# Mutating a minibinder against a Pseudopedobacter GCN5-related N-acetyltransferase

The target was a GCN5-related N-acetyltransferase from Pseudopedobacter, possibly a single domain of it.

Target sequence: MSAAIYLRELSIEDAEILYKWRNEPEIWVFTKFRPLTEVTLETETKWLKKVLNNKNEYRFAICLSQDDKYVGNVQLLNVENGNAELHIFVGVRTLWGKGIGKAATINILDFAFYELKLESIFLEVHKENKKAKGIYNSLGFRELNRKGQEGNTFAYMELRSKSYRMNCEKLKLKKVS

Starting binder sequence: MPPRPSFFKTMREFIRYLRRRRDDSPEDLRAALRFLRRARPETRSGFFRRQFDSLIRIVLDRLARA

Structure prediction before any mutation:
């Protein structure tokens, strides 16, 4: 891991930071999140209470190992039939470009493939988000052809367990200095 | 759907404990370190091992400043 982060379960108390991020539109520019009104602490807390009871999801807080600062979310949604959808954001914009997103993605992929033993992970990435697409390509994600792709601003990508395991073995060999 | 691993519960309890105790006495930090090392998974899952190792590093850094 190049960036020193760890993952812990997202908690209801995280609403105190998360609702502020919801109200920073720059964070969501490459997402579908477009709130019509300001998100309040109460609204975010109620939302967290609802989603954290969902057994088909695993939601994590991304924290800096240095000072335990909560800096983003990474999660697996719609976990069923050996598959899941990956969603991630880093909420602290001054920490963008420091490898945090990639480190969190690797962490949750290890969880998905080695702990949950899932077969495939899917994600959507904004076609103009070249940095994120580059990261996903480097991890072995491949873009899928989907029905109704015309006019779509998002690419749909898949990573299969076998491909991830092979890529991890190659990276281990390269890290032997 | 596989059941949630017990390491999530252990991490939750430990993080809650650290957040309640803001005074980082060396005795409390050493107790926290012993707990983390005993609860740390060996090699079955790289994911949980890395999270515990990060928590251990946090405690060690605080202990070094004590």
């Amino acid at each position: 891991m190049s960036a020193a982060i760890y993952l812990r379960e997202l908690s209801i108390e995280d609403a105190e930071i998360l609702y502020k991020w919801r109200n920073e539109p720059e964070i969501w520019v490459f997402t579908k999140f477009r709130p019509l009104t300001e998100v309040t602490l109460e609204t975010e807390t109620k939302w967290l209470k609802k989603v954290l009871n969902n057994k088909n999801e695993y939601r994590f807080a991304i924290c800096l190992s240095q000072d335990d600062k909560y800096v983003g979310n990474v999660q697996l949604l719609n976990v069923e039939n050996g598959n899941a959808e990956l969603h991630i954001f880093v909420g602290v914009r001054t920490l963008w470009g420091k490898g945090i997103g990639k480190a969190a993605t690797i962490n949750i992929l290890d969880f998905a493939f080695y702990e949950l033993k899932l077969e495939s992970i899917f994600l959507e990435v904004h076609k103009e988000n070249k940095k994120a697409k580059g990261i996903y390509n480097s991890l072995g994600f491949r873009e899928l052809n989907r029905k109704g792709q015309e006019g779509n601003t998002f690419a749909y990508m898949e990573l299969r367990s076998k491909s991830y395991r092979m890529n991890c073995e190659k990276l281990k060999l390269k890290k032997v200095s | 759907m596989p059941p949630r691993p017990s390491f999530f519960k252990t991490m939750r309890e430990f993080i809650r404990y650290l957040r309640r105790r803001r005074d980082d006495s060396p005795e409390d930090l050493r107790a926290a370190l012993r707990f983390l090392r005993r609860a740390r998974p060996e090699t079955r899952s790289g994911f949980f091992r890395r999270q515990f190792d990060s928590l251990i590093r946090i405690v060690l850094d605080r202990l070094a400043r004590a």

All structures and effects on binding described here were predicted by computation, not measured.

## Trial 1

The binder was mutated from I to D at position 15, in helix 1, where isoleucine packed against target R8. Predicted affinity decreased sharply, and the variant had no reliable pose. Aspartate could in principle pair with arginine, but nonpolar contact with the arginine's long side chain probably mattered more.

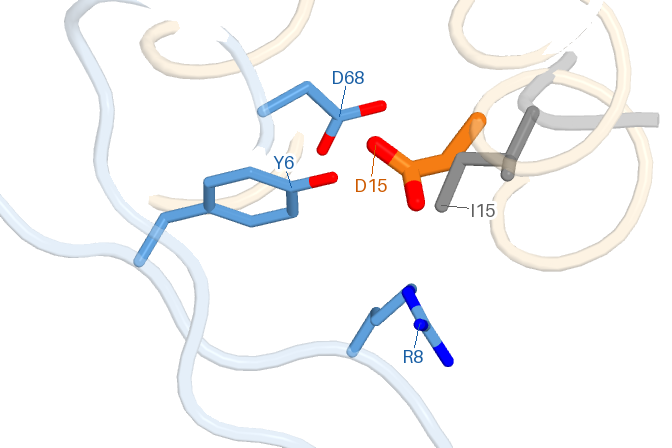
I to D at position 15, overlaid on the earlier pose, with the old side chain gray, the new one orange and target Y6, R8 and D68 blue. Here and below, any dashes link polar atoms that lie close in one sampled model; the text goes by what most predictions agree on, which may be fewer bonds.

## Trial 2

R to V at position 50, in helix 3, replaced a residue that formed a salt bridge with target D110. The variant scored far below the starting design and could not be placed with confidence. The starting interface may have relied on that charge pair, which valine cannot form.

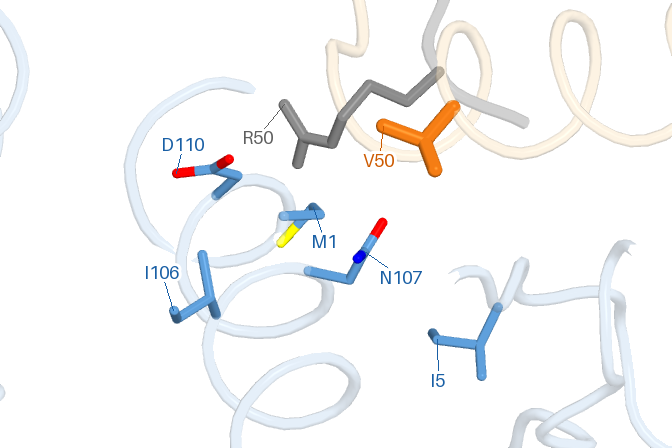
R to V at position 50, overlaid on the earlier pose, near target I106, N107 and D110.

## Trial 3

This trial combined F to I at position 8, R to L at position 50 and S to Y at position 54. F8, in helix 1, packed against target E9, F60 and F111, and R50 paired with target D110. S54, in helix 3, lay against target Y6 and hydrogen-bonded to target S65.

The set was predicted to weaken binding greatly and left the pose uncertain. The lost ring, the lost charge or the added bulk could each have contributed.

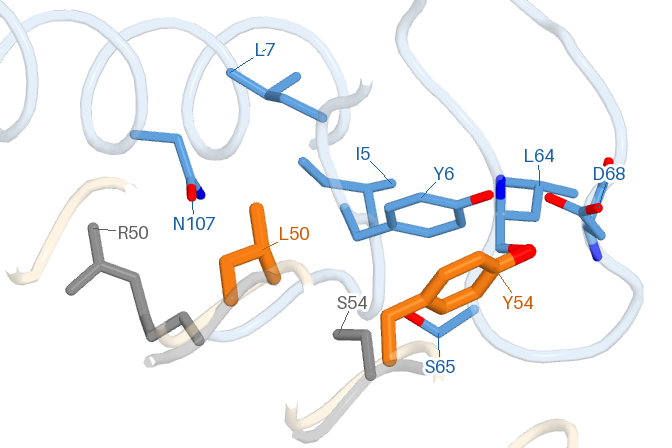
S to Y at position 54 and R to L at position 50, overlaid on the earlier pose, near target Y6, S65 and N107.

## Trial 4

F to E at position 8 exchanged the ring resting on target E9, F60 and F111 for a carboxylate. Predicted affinity decreased steeply, and no dependable pose emerged. Glutamate was probably a poor partner for the target's phenylalanines and may also have been repelled by E9.

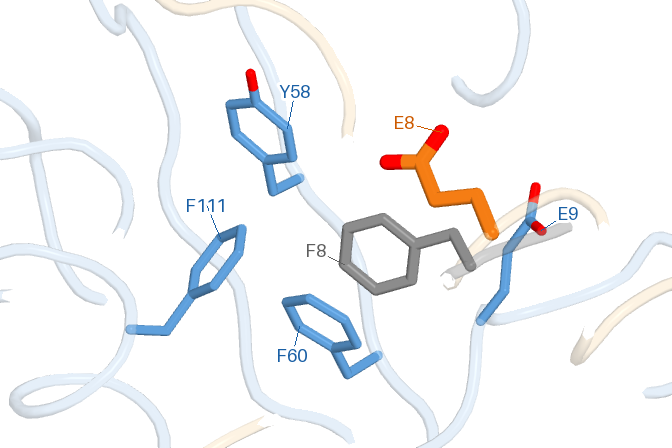
F to E at position 8, with target E9, Y58, F60 and F111.

## Trial 5

R to Q at position 19, in helix 1, removed a positive charge close to the target's own positive R8. The variant scored below the starting design. Q19 made no lasting contact with the target. Relieving repulsion would ordinarily help, so the contacts did not explain this result.

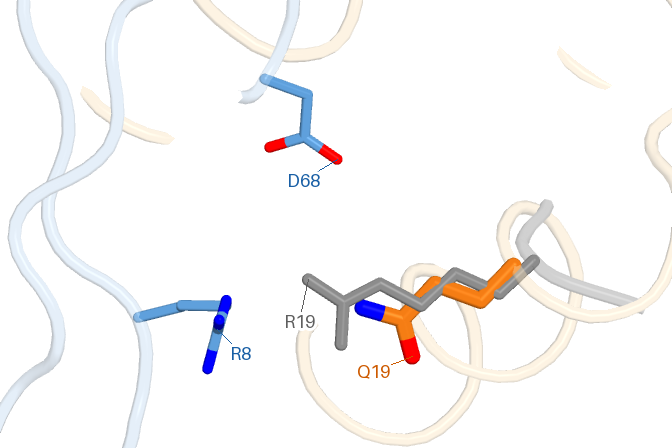
R to Q at position 19, with target R8 and D68.

## Trial 6

The mutations were R to G at position 12, L to I at position 55 and R to S at position 57. R12, in helix 1, formed a salt bridge with target E9. In helix 3, L55 packed against target Y6 and R57 grazed target A4.

Together they scored far below the starting design, without a trustworthy pose. Losing the salt bridge and placing flexible glycine in a helix were plausible causes, but no mutation was tested separately.

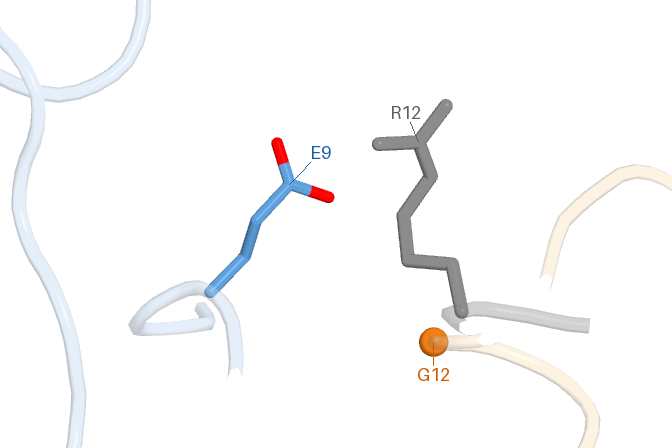
R to G at position 12, overlaid on the earlier pose, near target E9.

## Trial 7

F to I at position 47 altered a helix 3 residue nestled against target L7, F60, N107 and F111. The mutation was predicted to weaken binding substantially, and the binder's placement became uncertain. Isoleucine is also hydrophobic, so this patch probably needed the reach and flat face of a ring.

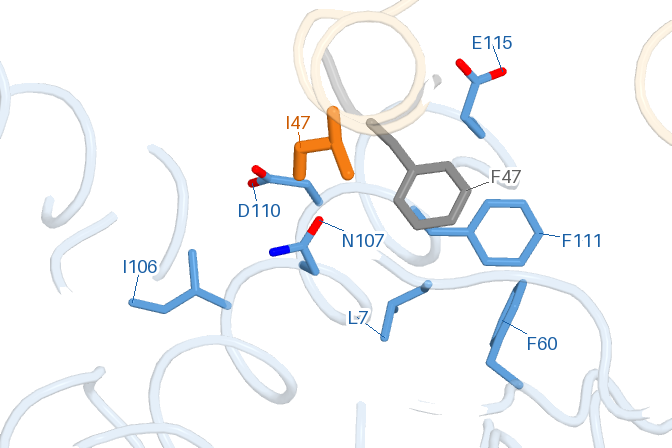
F to I at position 47, overlaid on the earlier pose, near target L7, F60, N107 and F111.

## Trial 8

R to A at position 50 trimmed the partner of target D110 to a methyl group. Predicted affinity decreased greatly, with no reliable pose. Alanine suits helices well, so the likelier cause was that nothing in this design compensated for the missing salt bridge.

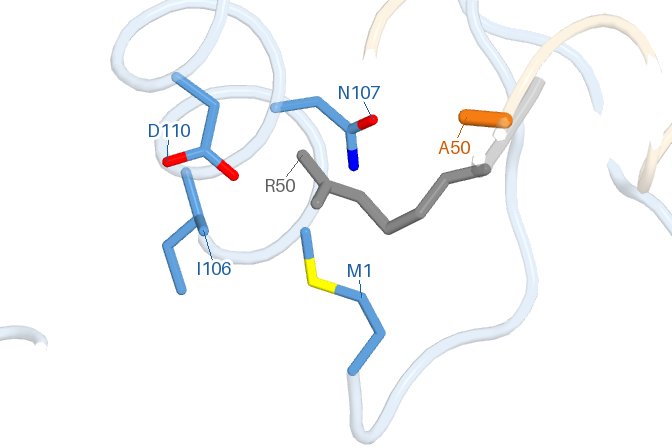
R to A at position 50, overlaid on the earlier pose, near target I106, N107 and D110.

## Trial 9

F to P at position 47 again replaced the ring contacting target L7, F60, N107 and F111. This variant scored far below the starting design and lacked a convincing pose. Like isoleucine, proline probably left the patch underfilled, and it may also have altered the start of helix 3.

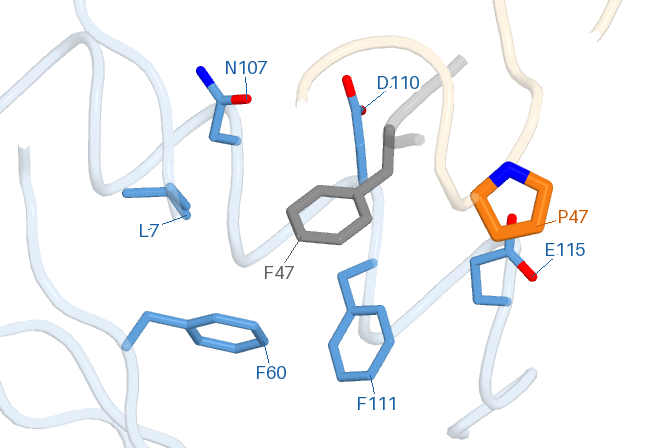
F to P at position 47, overlaid on the earlier pose, near target L7, F60, N107 and F111.

## Trial 10

R to L at position 4, in helix 1, changed a residue that formed a salt bridge with target E9 and leaned on target Y58. A large decrease in predicted affinity followed, and the pose was left in doubt. Leucine cannot pair with glutamate, an interaction the starting design may have depended on.

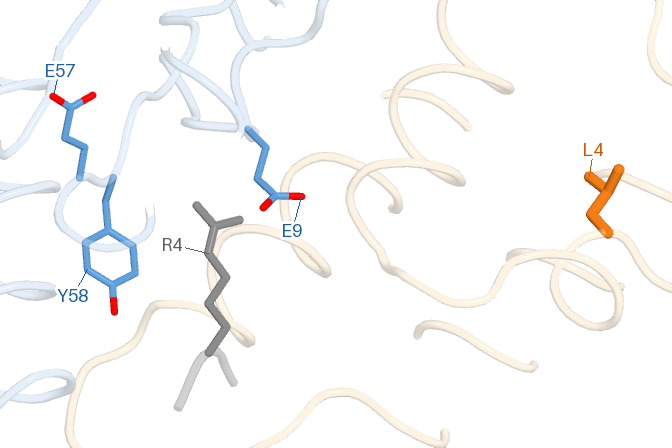
R to L at position 4, overlaid on the earlier pose, near target E9, E57 and Y58.

## Trial 11

I to A at position 15 shortened the side chain lying against target R8. It was predicted to weaken binding, though less than aspartate had, and again no firm pose was found. Both substitutions suggested a need for nonpolar bulk here, with buried charge perhaps an extra cost.

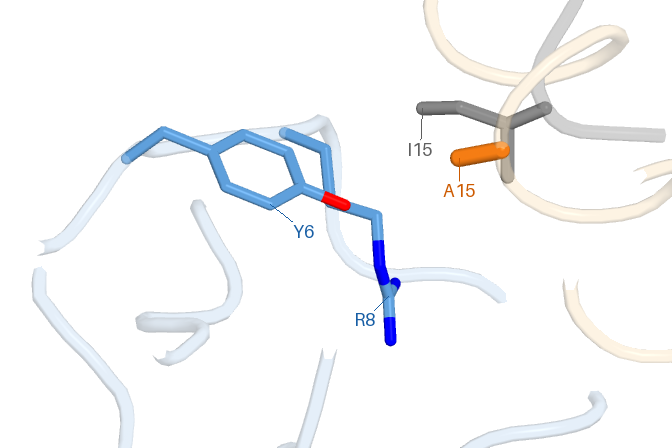
I to A at position 15, with target Y6 and R8.

## Trial 12

This trial joined F to Y at position 8, F to L at position 47 and F to Q at position 48. F8 and F47 both contacted target F60 and F111, while F48, in helix 3, packed against target E115.

The combination scored far below the starting design and could not be positioned reliably. Disturbed aromatic packing was a likely reason, although the individual effects could not be separated. None of the mutations tried up to this point was carried forward.

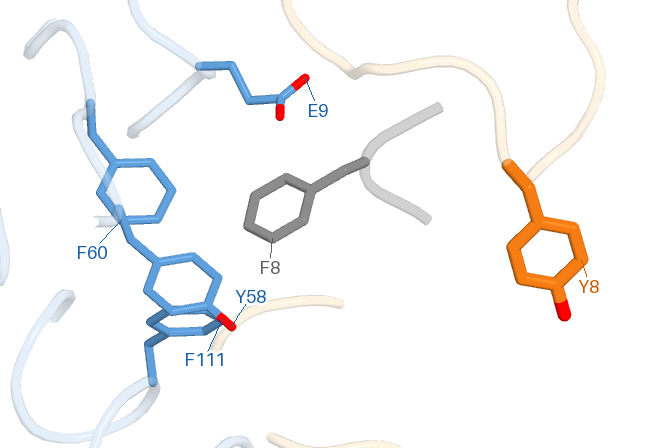
F to Y at position 8, overlaid on the earlier pose, near target E9, Y58, F60 and F111.

## Trial 13

G to I at position 46 added a side chain at the start of helix 3, where glycine had no lasting target contact. Predicted affinity increased, and the variant became the best design so far.

I46 packed against target D110, while binder S45 lost its packing against target E115. The isoleucine probably covered unused surface on the target's helix, and replacing glycine may also have stiffened the binder.

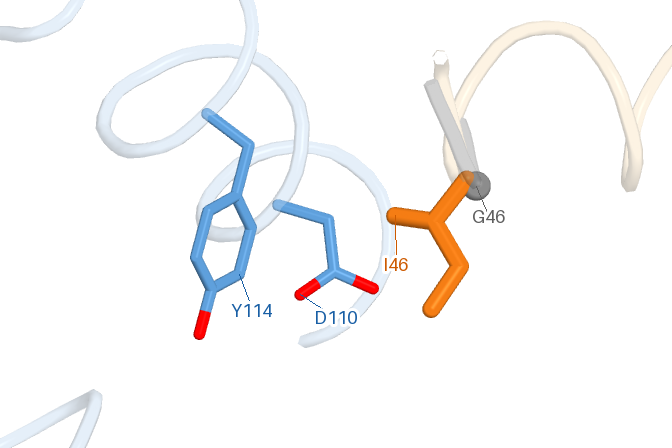
G to I at position 46, with target D110 and Y114.

## Trial 14

S to G at position 54 removed the side chain that touched target Y6 and hydrogen-bonded to target S65. The variant scored above the best design so far and replaced it, retaining I46.

G54 only brushed Y6 and S65. Binder R57 now packed against target S65, and binder F47 lost its packing against target L7. The extra room may have let helix 3 settle differently, outweighing the lost hydrogen bond.

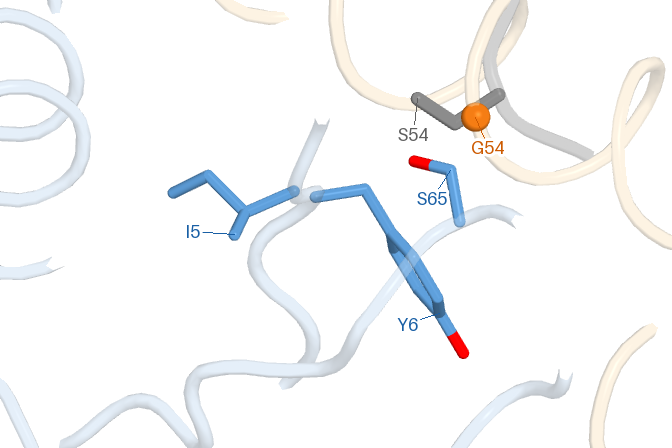
S to G at position 54, with target I5, Y6 and S65.

## Trial 15

The mutations were R to Q at position 4, R to A at position 50 and D to N at position 61. By this stage R4 had no persistent target contact. R50 still paired with target D110, and D61, in helix 3, grazed target Q66. The set was predicted to strengthen binding relative to the best design so far and was carried forward.

Q4 stayed clear of the target, A50 only skimmed target N107, and N61 hydrogen-bonded to the backbone of target Q66. Binder I46 gained packing against target Y114, as did binder F47 against target D110 and E115.

No single mutation could be credited. Still, the alanine that had sharply lowered predicted affinity in trial 8 was accommodated here, perhaps because packing by I46 and F47 stood in for the salt bridge.

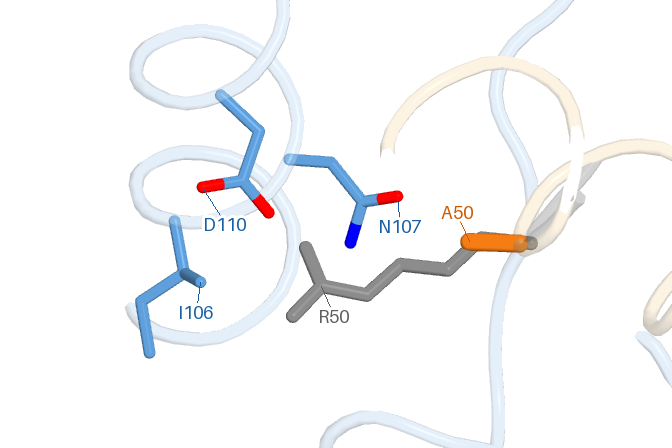
R to A at position 50, with target I106, N107 and D110.

## Trial 16

F to A at position 35 changed a helix 2 residue with no sustained target contact. Predicted affinity was essentially unchanged, and the mutation was not kept. A35 did not engage the target either, consistent with a position outside the interface.

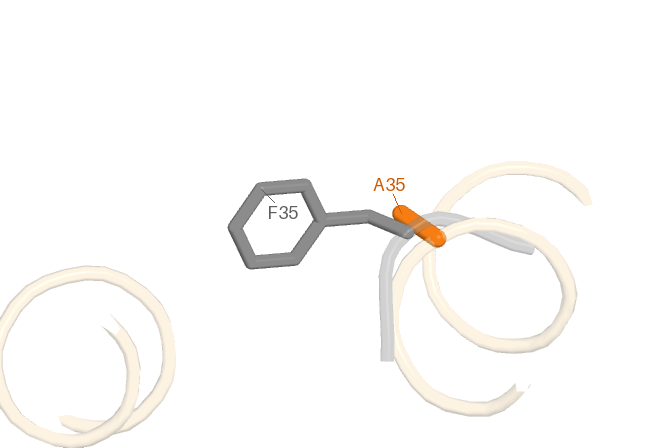
F to A at position 35, with no target residue near enough to be drawn.

## The final design

The best design overall came from trial 15. It carried Q4, I46, A50, G54 and N61, scored far above the starting design and had a confidently predicted interface.

Final binder sequence: MPPQPSFFKTMREFIRYLRRRRDDSPEDLRAALRFLRRARPETRSIFFRAQFDGLIRIVLNRLARA

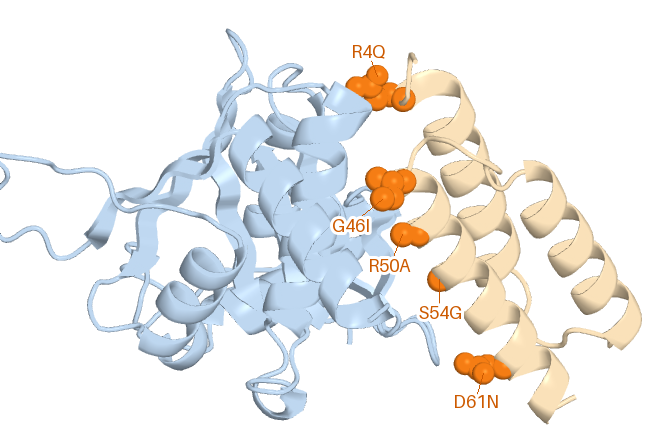
The final complex, with the target pale blue, the binder pale orange and side chains that differ from the start shown as orange spheres.

## What the predictions favor

The predictions favored phenylalanine at binder positions 8 and 47, against target F60 and F111, and a sizeable nonpolar residue at position 15, against target R8. Isoleucine was preferred to glycine at binder position 46, finally covering target D110 and Y114. At position 54, beside target Y6 and S65, glycine was preferred to serine. Arginine was favored over glutamine at binder position 19, for unclear reasons.

Other contacts in the final model were not tested individually. Binder R12 paired with target E9, and binder Q51 hydrogen-bonded to target N107 and the L7 backbone. Binder S45 and F48 met target E115, binder L55 and I58 packed against target Y6, and binder N61 hydrogen-bonded to the backbone of target Q66.

The predictions argued against acidic residues at binder positions 8 and 15, alanine at 15, and isoleucine or proline at 47. They also discouraged removing R4 or R50 from the starting interface, although both could be replaced once the design had changed around them.